Mutational analysis of a nanobody designed against an Asgard Sm domain

The target is an Sm domain-containing protein from the Asgard group, possibly a single domain of it: MNYQMAAYNSQPINRLRKAHNNFIGIKLKDNREYRGYLDAQDQHMNIVLRNAMEFYKGEKIAAYGKVFIRGNNIVWIQIDLTAEK

The starting nanobody, numbered sequentially along its chain, is: EVQLVESGGRLVRTGGSLRLSCAASGRIFGAVALGWFRQAPGKEREVVAAIKWNNNKPWHADFVKGRFTISRDNAKNTVYLQMNSLKPEDTAVYYCAALFFDESAGDLLTYWGQGTQVTVSS

The predicted pose of the binder on its target:
Amino acid sequence: MNYQMAAYNSQPINRLRKAHNNFIGIKLKDNREYRGYLDAQDQHMNIVLRNAMEFYKGEKIAAYGKVFIRGNNIVWIQIDLTAEK
Amino acid sequence: EVQLVESGGRLVRTGGSLRLSCAASGRIFGAVALGWFRQAPGKEREVVAAIKWNNNKPWHADFVKGRFTISRDNAKNTVYLQMNSLKPEDTAVYYCAALFFDESAGDLLTYWGQGTQVTVSS
């Protein structure tokens, strides 16, 4: 027997299109986070970011023009971020 | 296309245990990771545990290490979160999520479940 809760959008979806200048977040196994604009991605979660910022424990600790992040170090890719203005 | 349905959330006492399930239905080929997130009132949603699809390698956040265990049943396309030694601060809505790579478009996408409430009382 299935219950339906009050939400009618049962499966919200986010899509990160490579043709867009998407601002994303990358959570790593060692609790570091990168935020930047997606430049390249593949099926192994290897990621290249432009104008990337590195965070640790919520604090910005570095910035990079371009960074390559190996997929095996990635815990999750957050694609619903809004870039600060 | 893909549906994620969480179950198992309920009220438990401090020190108790609970097992959450996330059944994935639909076309799940192309998934790269599945994970459990939680959101307490007034807080941002945070990753609790994740598991890679291709090698079944688990990861757990430091605040649940040793207490929670993510696992997967490949035959049932179901992901579990075993929660032991529960504390009141574990009270939250728990969400299942799936990360996919759409090879034809080169896009990443995330599916979210609707959540299941876990409440830990003293």

All structures and outcomes described here come from computation rather than measurement.

The first candidate carries D107Y in CDR3. The binder's Asp107 lies against target Arg15, Leu16 and Arg17, forming a salt bridge with Arg15 and a hydrogen bond to the Lys18 backbone. The prediction is a regression from the parent sequence, meaning the best design so far. No reliable binding arrangement emerges, plausibly because tyrosine removes a negative charge facing a basic stretch of the target.

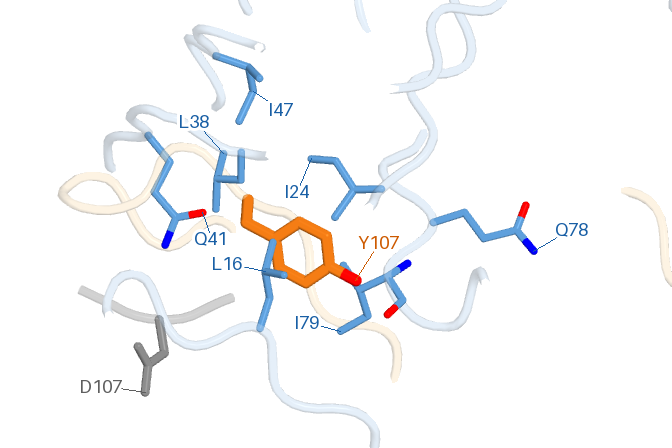
D107Y overlaid on the parent's pose, with the old side chain in gray, the new in orange and target residues, including Leu16, Gln41 and Ile79, in blue. Each close-up shows one of several predicted models, with close polar atoms joined by dashes; the text counts only contacts that most of the models share.

K52Q alters a CDR2 lysine that only grazes target Gly71, Asn72 and Ile74. Carrying it, the nanobody is expected to bind about as well as the parent sequence, which is retained. Gln52 makes marginal contact with target Lys29, suggesting that neither side chain contributes much in this background.

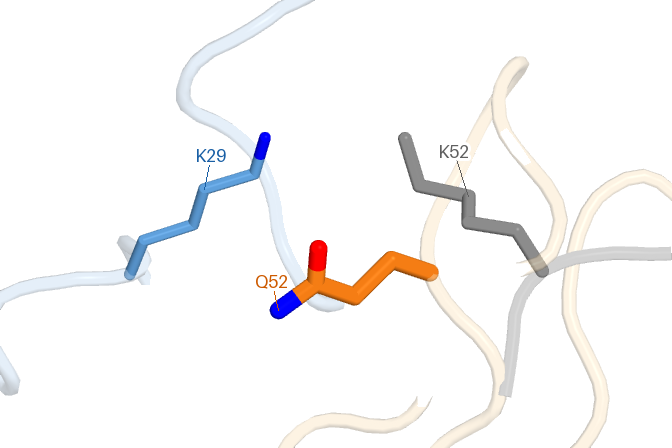
K52Q beside target Lys29.

D107W replaces the aspartate paired with target Arg15 with tryptophan. Its predicted effect is to weaken binding. The candidate cannot be placed on the target with confidence, and either the lost charge or the added bulk could be responsible.

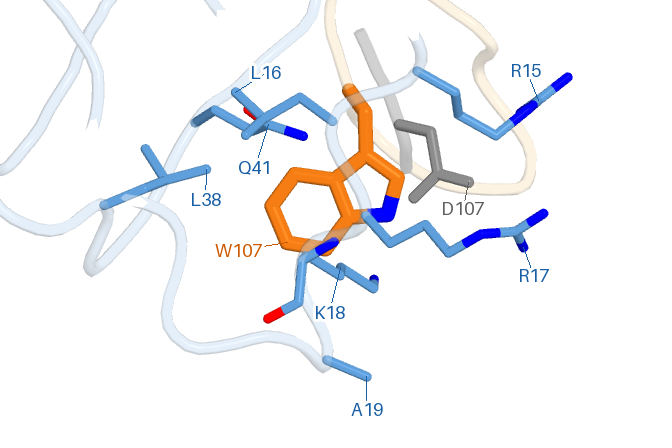
D107W overlaid near target Arg15, Leu16, Arg17 and Lys18.

F101S changes a CDR3 phenylalanine that rests against target Asp42 and Gln43. Of the parent sequence and this candidate, the better predicted binder is the parent. The serine variant has no dependable modelled position, probably because so small a side chain cannot cover the surface that the ring did.

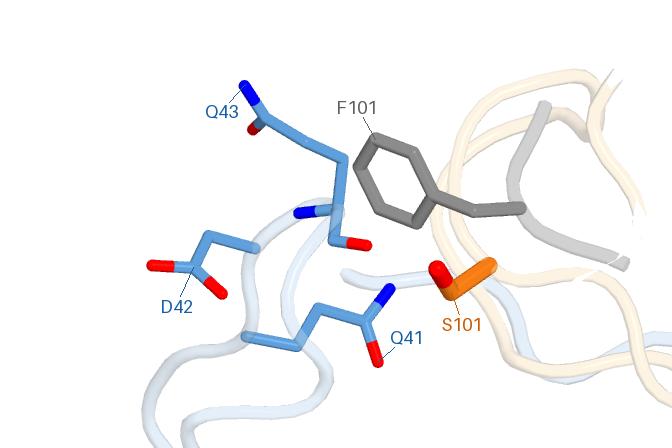
F101S overlaid near target Gln41, Asp42 and Gln43.

D107S puts a small polar residue in place of the aspartate lying along target Arg15 to Lys18. The computed result is a step back from the parent sequence, again without a well-defined complex. Since small and large neutral residues both fare worse, the missing charge is a likelier explanation than crowding.

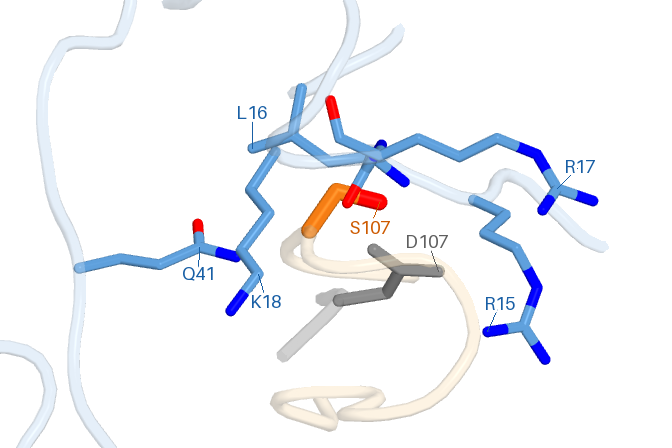
D107S overlaid near target Arg15, Arg17 and Lys18.

L108Y concerns the next CDR3 residue, a leucine that contacts target Leu16, Gln41 and Ile77 and shares a backbone hydrogen bond with Leu16. With this mutation, the nanobody is predicted to bind more strongly, and it becomes the parent sequence. Tyr108 keeps the Leu16 interactions and reaches target Gln43 and Met45, lying against both and hydrogen bonding to their backbones. Elsewhere, binder Arg45, Ala50 and Trp59 gain contacts with target Gln78, Trp76 and Asn31, respectively. Tyrosine probably suits this site because it combines a nonpolar ring with a hydroxyl that can engage exposed backbone.

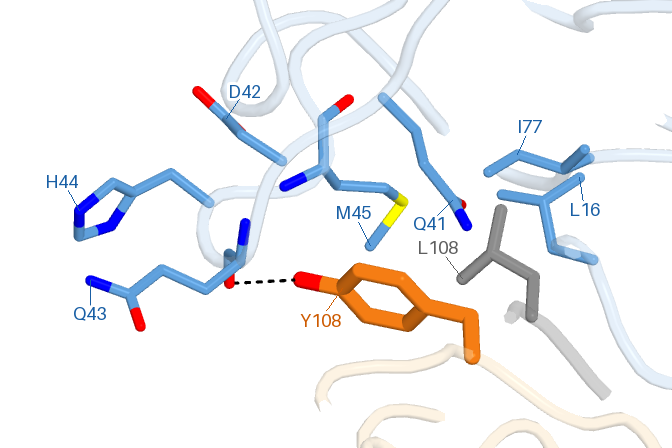
L108Y among target Leu16, Gln41, Gln43, Met45 and Ile77.

D102W replaces a CDR3 aspartate that forms a salt bridge with target Arg15. Its modelled effect is to weaken binding greatly. No trustworthy arrangement is found, which may reflect the lost ion pair, the difficulty of accommodating an indole, or both.

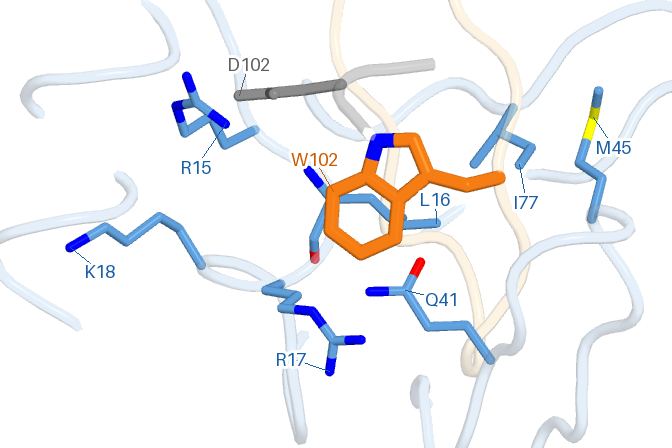
D102W overlaid near target Arg15, Arg17 and Gln41.

A98T enlarges a CDR3 alanine that just brushes target Trp76. Between this candidate and the parent sequence, the prediction favors the parent. Thr98 touches Trp76 just as lightly, so the contacts do not explain the decline.

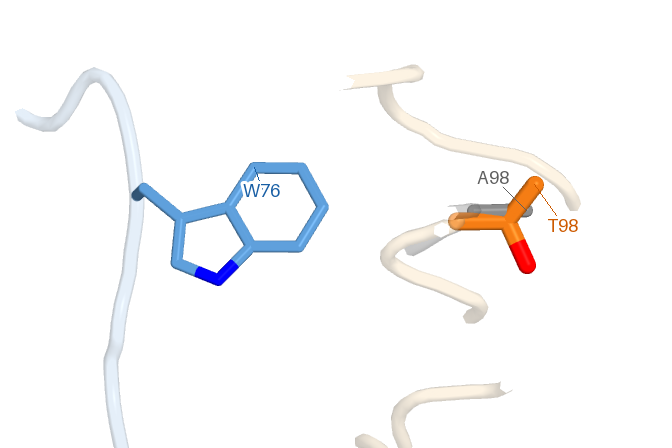
A98T beside target Trp76.

D102Y substitutes tyrosine for binder Asp102, the partner of target Arg15. The prediction is a large regression from the parent sequence, with no credible placement on the target. The charge probably matters, although only aromatic replacements are tested here and their size may also contribute.

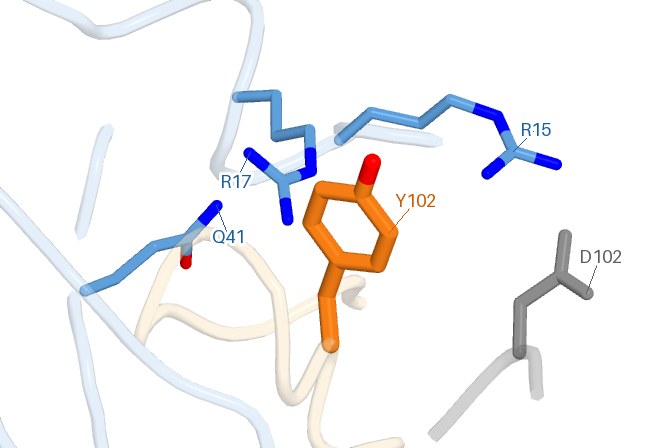
D102Y overlaid near target Arg15, Arg17 and Gln41.

K57D reverses the charge of a CDR2 lysine that has no consistent contact with the target. Carrying it, the nanobody is expected to be a stronger binder, and it takes over as the parent sequence. Asp57 forms a salt bridge with target Lys29, plausibly turning repulsion into attraction. The binder also shifts, so that its Val32 and Lys52 meet target Met45 and Lys52 hydrogen bonds to the backbone of target Gly71. In exchange, binder Glu44, Arg45 and Trp59 lose their respective contacts with target Arg35, Gln78 and Asn31.

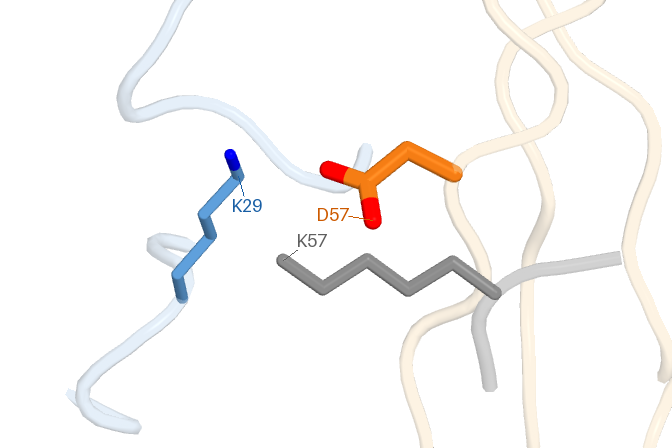
K57D beside target Lys29.

W59Y changes a CDR2 tryptophan that lies across target Lys27, Lys29 and Val75 and hydrogen bonds to the Lys29 backbone. The mutation leaves predicted binding about as it is and is not carried forward. Tyr59 still rests on Lys29 and Val75 and now hydrogen bonds to target Asn31, as does binder Asp62, while binder Tyr108 gains a bond to the backbone of target Gln43. These additions may offset the lost tryptophan contacts.

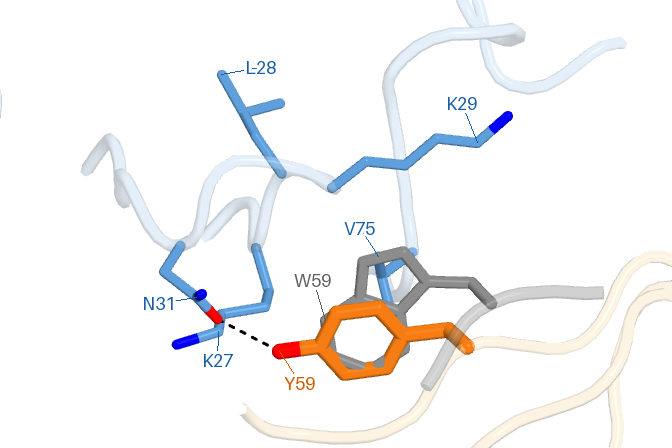
W59Y among target Lys27, Lys29, Asn31 and Val75.

A105I/Y108M alters two CDR3 residues. Ala105 has no persistent target contact, whereas Tyr108 now sits against target Gln41, Asp42, Met45 and Ile77 and bonds to the backbones of Asp42 and Met45. Of the two designs, the parent sequence is the better computed binder. Ile105 likewise finds no steady partner and Met108 only skims the surface, although binder Asp62 gains a hydrogen bond to target Asn31. Loss of the tyrosine's ring and hydroxyl is a plausible cause, but neither mutation is tested alone.

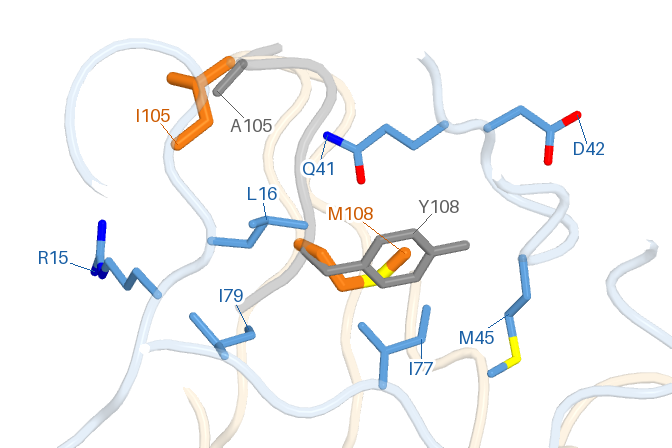
A105I/Y108M with target Leu16, Gln41, Asp42, Met45 and Ile77.

L99V shortens a CDR3 leucine that packs against target Trp76 and Ile77. The modelled outcome is a steep fall from the parent sequence, and the binding geometry becomes uncertain. Valine is also hydrophobic, so the result suggests that leucine's reach or shape matters at this patch.

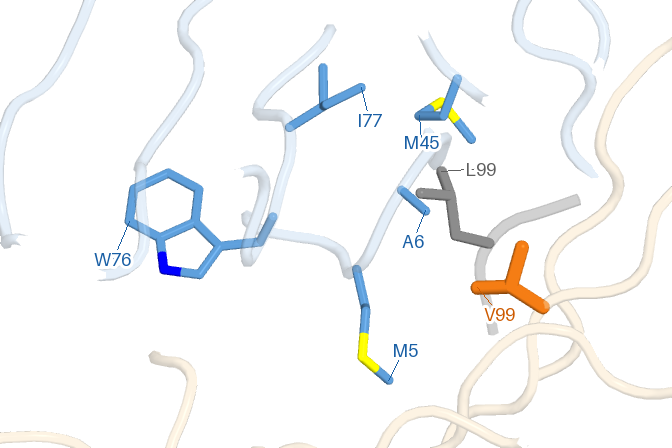
L99V near target Met45, Trp76 and Ile77.

F29S/D107E changes Phe29 in the binder's CDR1, which has no stable target contact, and Asp107, which at this stage rests against target Arg17. With both mutations, the nanobody is predicted to bind more strongly, and it becomes the parent sequence. Ser29 also lacks a steady contact, while Glu107 lies against target Lys18 and forms a salt bridge with it. As the binder repositions, its Glu44 regains the salt bridge to target Arg35, and its Tyr108 and Trp112 hydrogen bond to the target's Gln43 backbone and Asp80, respectively. Binder Lys52 loses its bond to target Gly71, and binder Leu99 leaves target Ile77. Unlike the three neutral replacements, glutamate keeps the charge while extending its reach. This may explain the gain, although a contribution from F29S cannot be separated out.

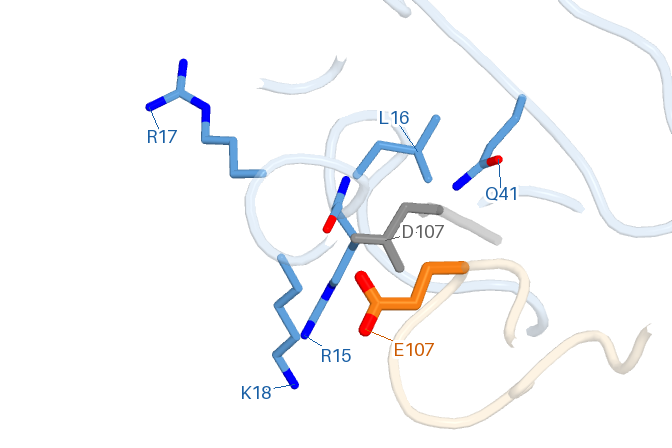
D107E among target Arg15, Arg17, Lys18 and Gln41.

T110E introduces an acid at a CDR3 threonine in light contact with target Trp76, Ile77 and Ile79. Its expected effect is to weaken binding. In a shifted complex, Glu110 shares a backbone hydrogen bond with target Asn14, bonds to Trp76 and rests on Ile79. Binder Asp102 and Glu107 pair with target Arg15 and binder Leu99 returns to Ile77, but binder Ala50 loses its contact with Trp76 and binder Trp112 its bond to target Asp80. These losses may outweigh the gains, though the contacts alone do not settle it.

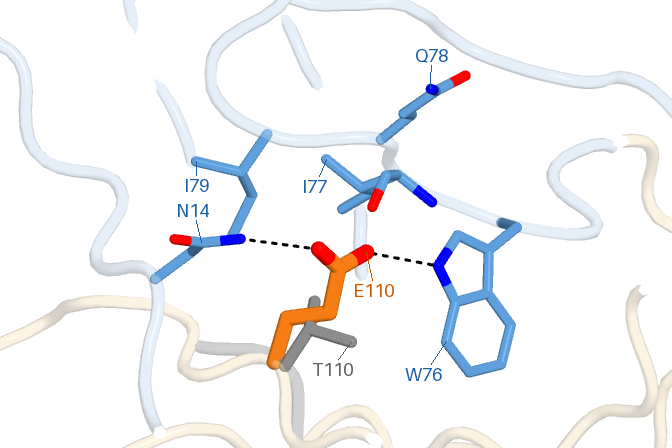
T110E among target Asn14, Trp76, Ile77 and Ile79.

T110I makes the same lightly engaged threonine hydrophobic. Of this candidate and the parent sequence, the parent is predicted to bind better. Ile110 settles against target Trp76 and Ile79, and binder Leu99 and Tyr108 gain contacts with target Ile77 and Asp42. However, the binder loses the same Ala50 and Trp112 interactions as with T110E, along with the salt bridge from its Glu44 to target Arg35. Both results suggest that a larger residue here makes local contacts at the expense of others.

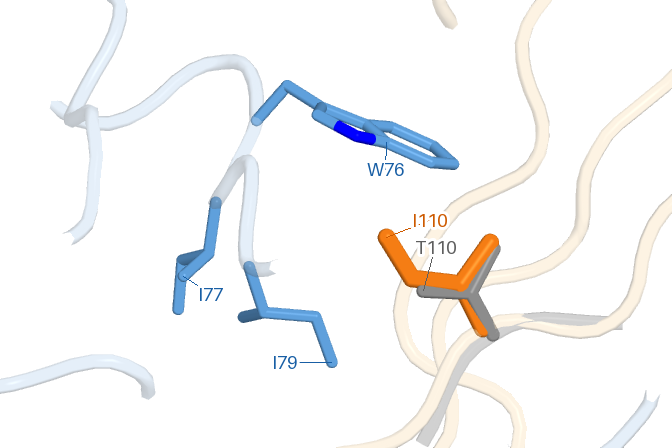
T110I among target Trp76, Ile77 and Ile79.

The best design overall carries F29S/K57D/D107E/L108Y and is predicted to bind far better than the starting nanobody, with moderate confidence in its modelled interface. Its sequence is: EVQLVESGGRLVRTGGSLRLSCAASGRISGAVALGWFRQAPGKEREVVAAIKWNNNDPWHADFVKGRFTISRDNAKNTVYLQMNSLKPEDTAVYYCAALFFDESAGEYLTYWGQGTQVTVSS

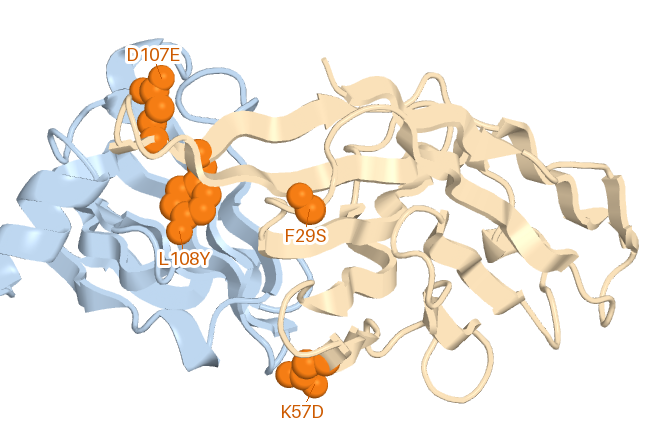
The whole final complex, with the target in pale blue, the binder in pale orange and the side chains of F29S/K57D/D107E/L108Y as orange spheres.

The predictions favor a binder that surrounds target Trp76 with nonpolar side chains, here Ala33, Phe37, Ala50, Ala97 and Leu99. Along target Gln41 to Met45, they favor phenylalanine at binder position 101 and, at 108, a tyrosine that can both pack and hydrogen bond to backbone. Either tryptophan or tyrosine serves at binder position 59, against target Lys29 and Val75. Acidic residues are preferred opposite the target's basic ones, with binder Asp57 facing Lys29, Glu107 facing Lys18 and Glu44 facing Arg35. Binder Asp102 is also preferred to aromatic replacements, although its salt bridge to target Arg15 is absent from the final model. The predictions argue against neutral residues at binder position 107, smaller ones at 99 or 101, and larger ones at 98 or 110, even where the new side chain makes more contacts of its own.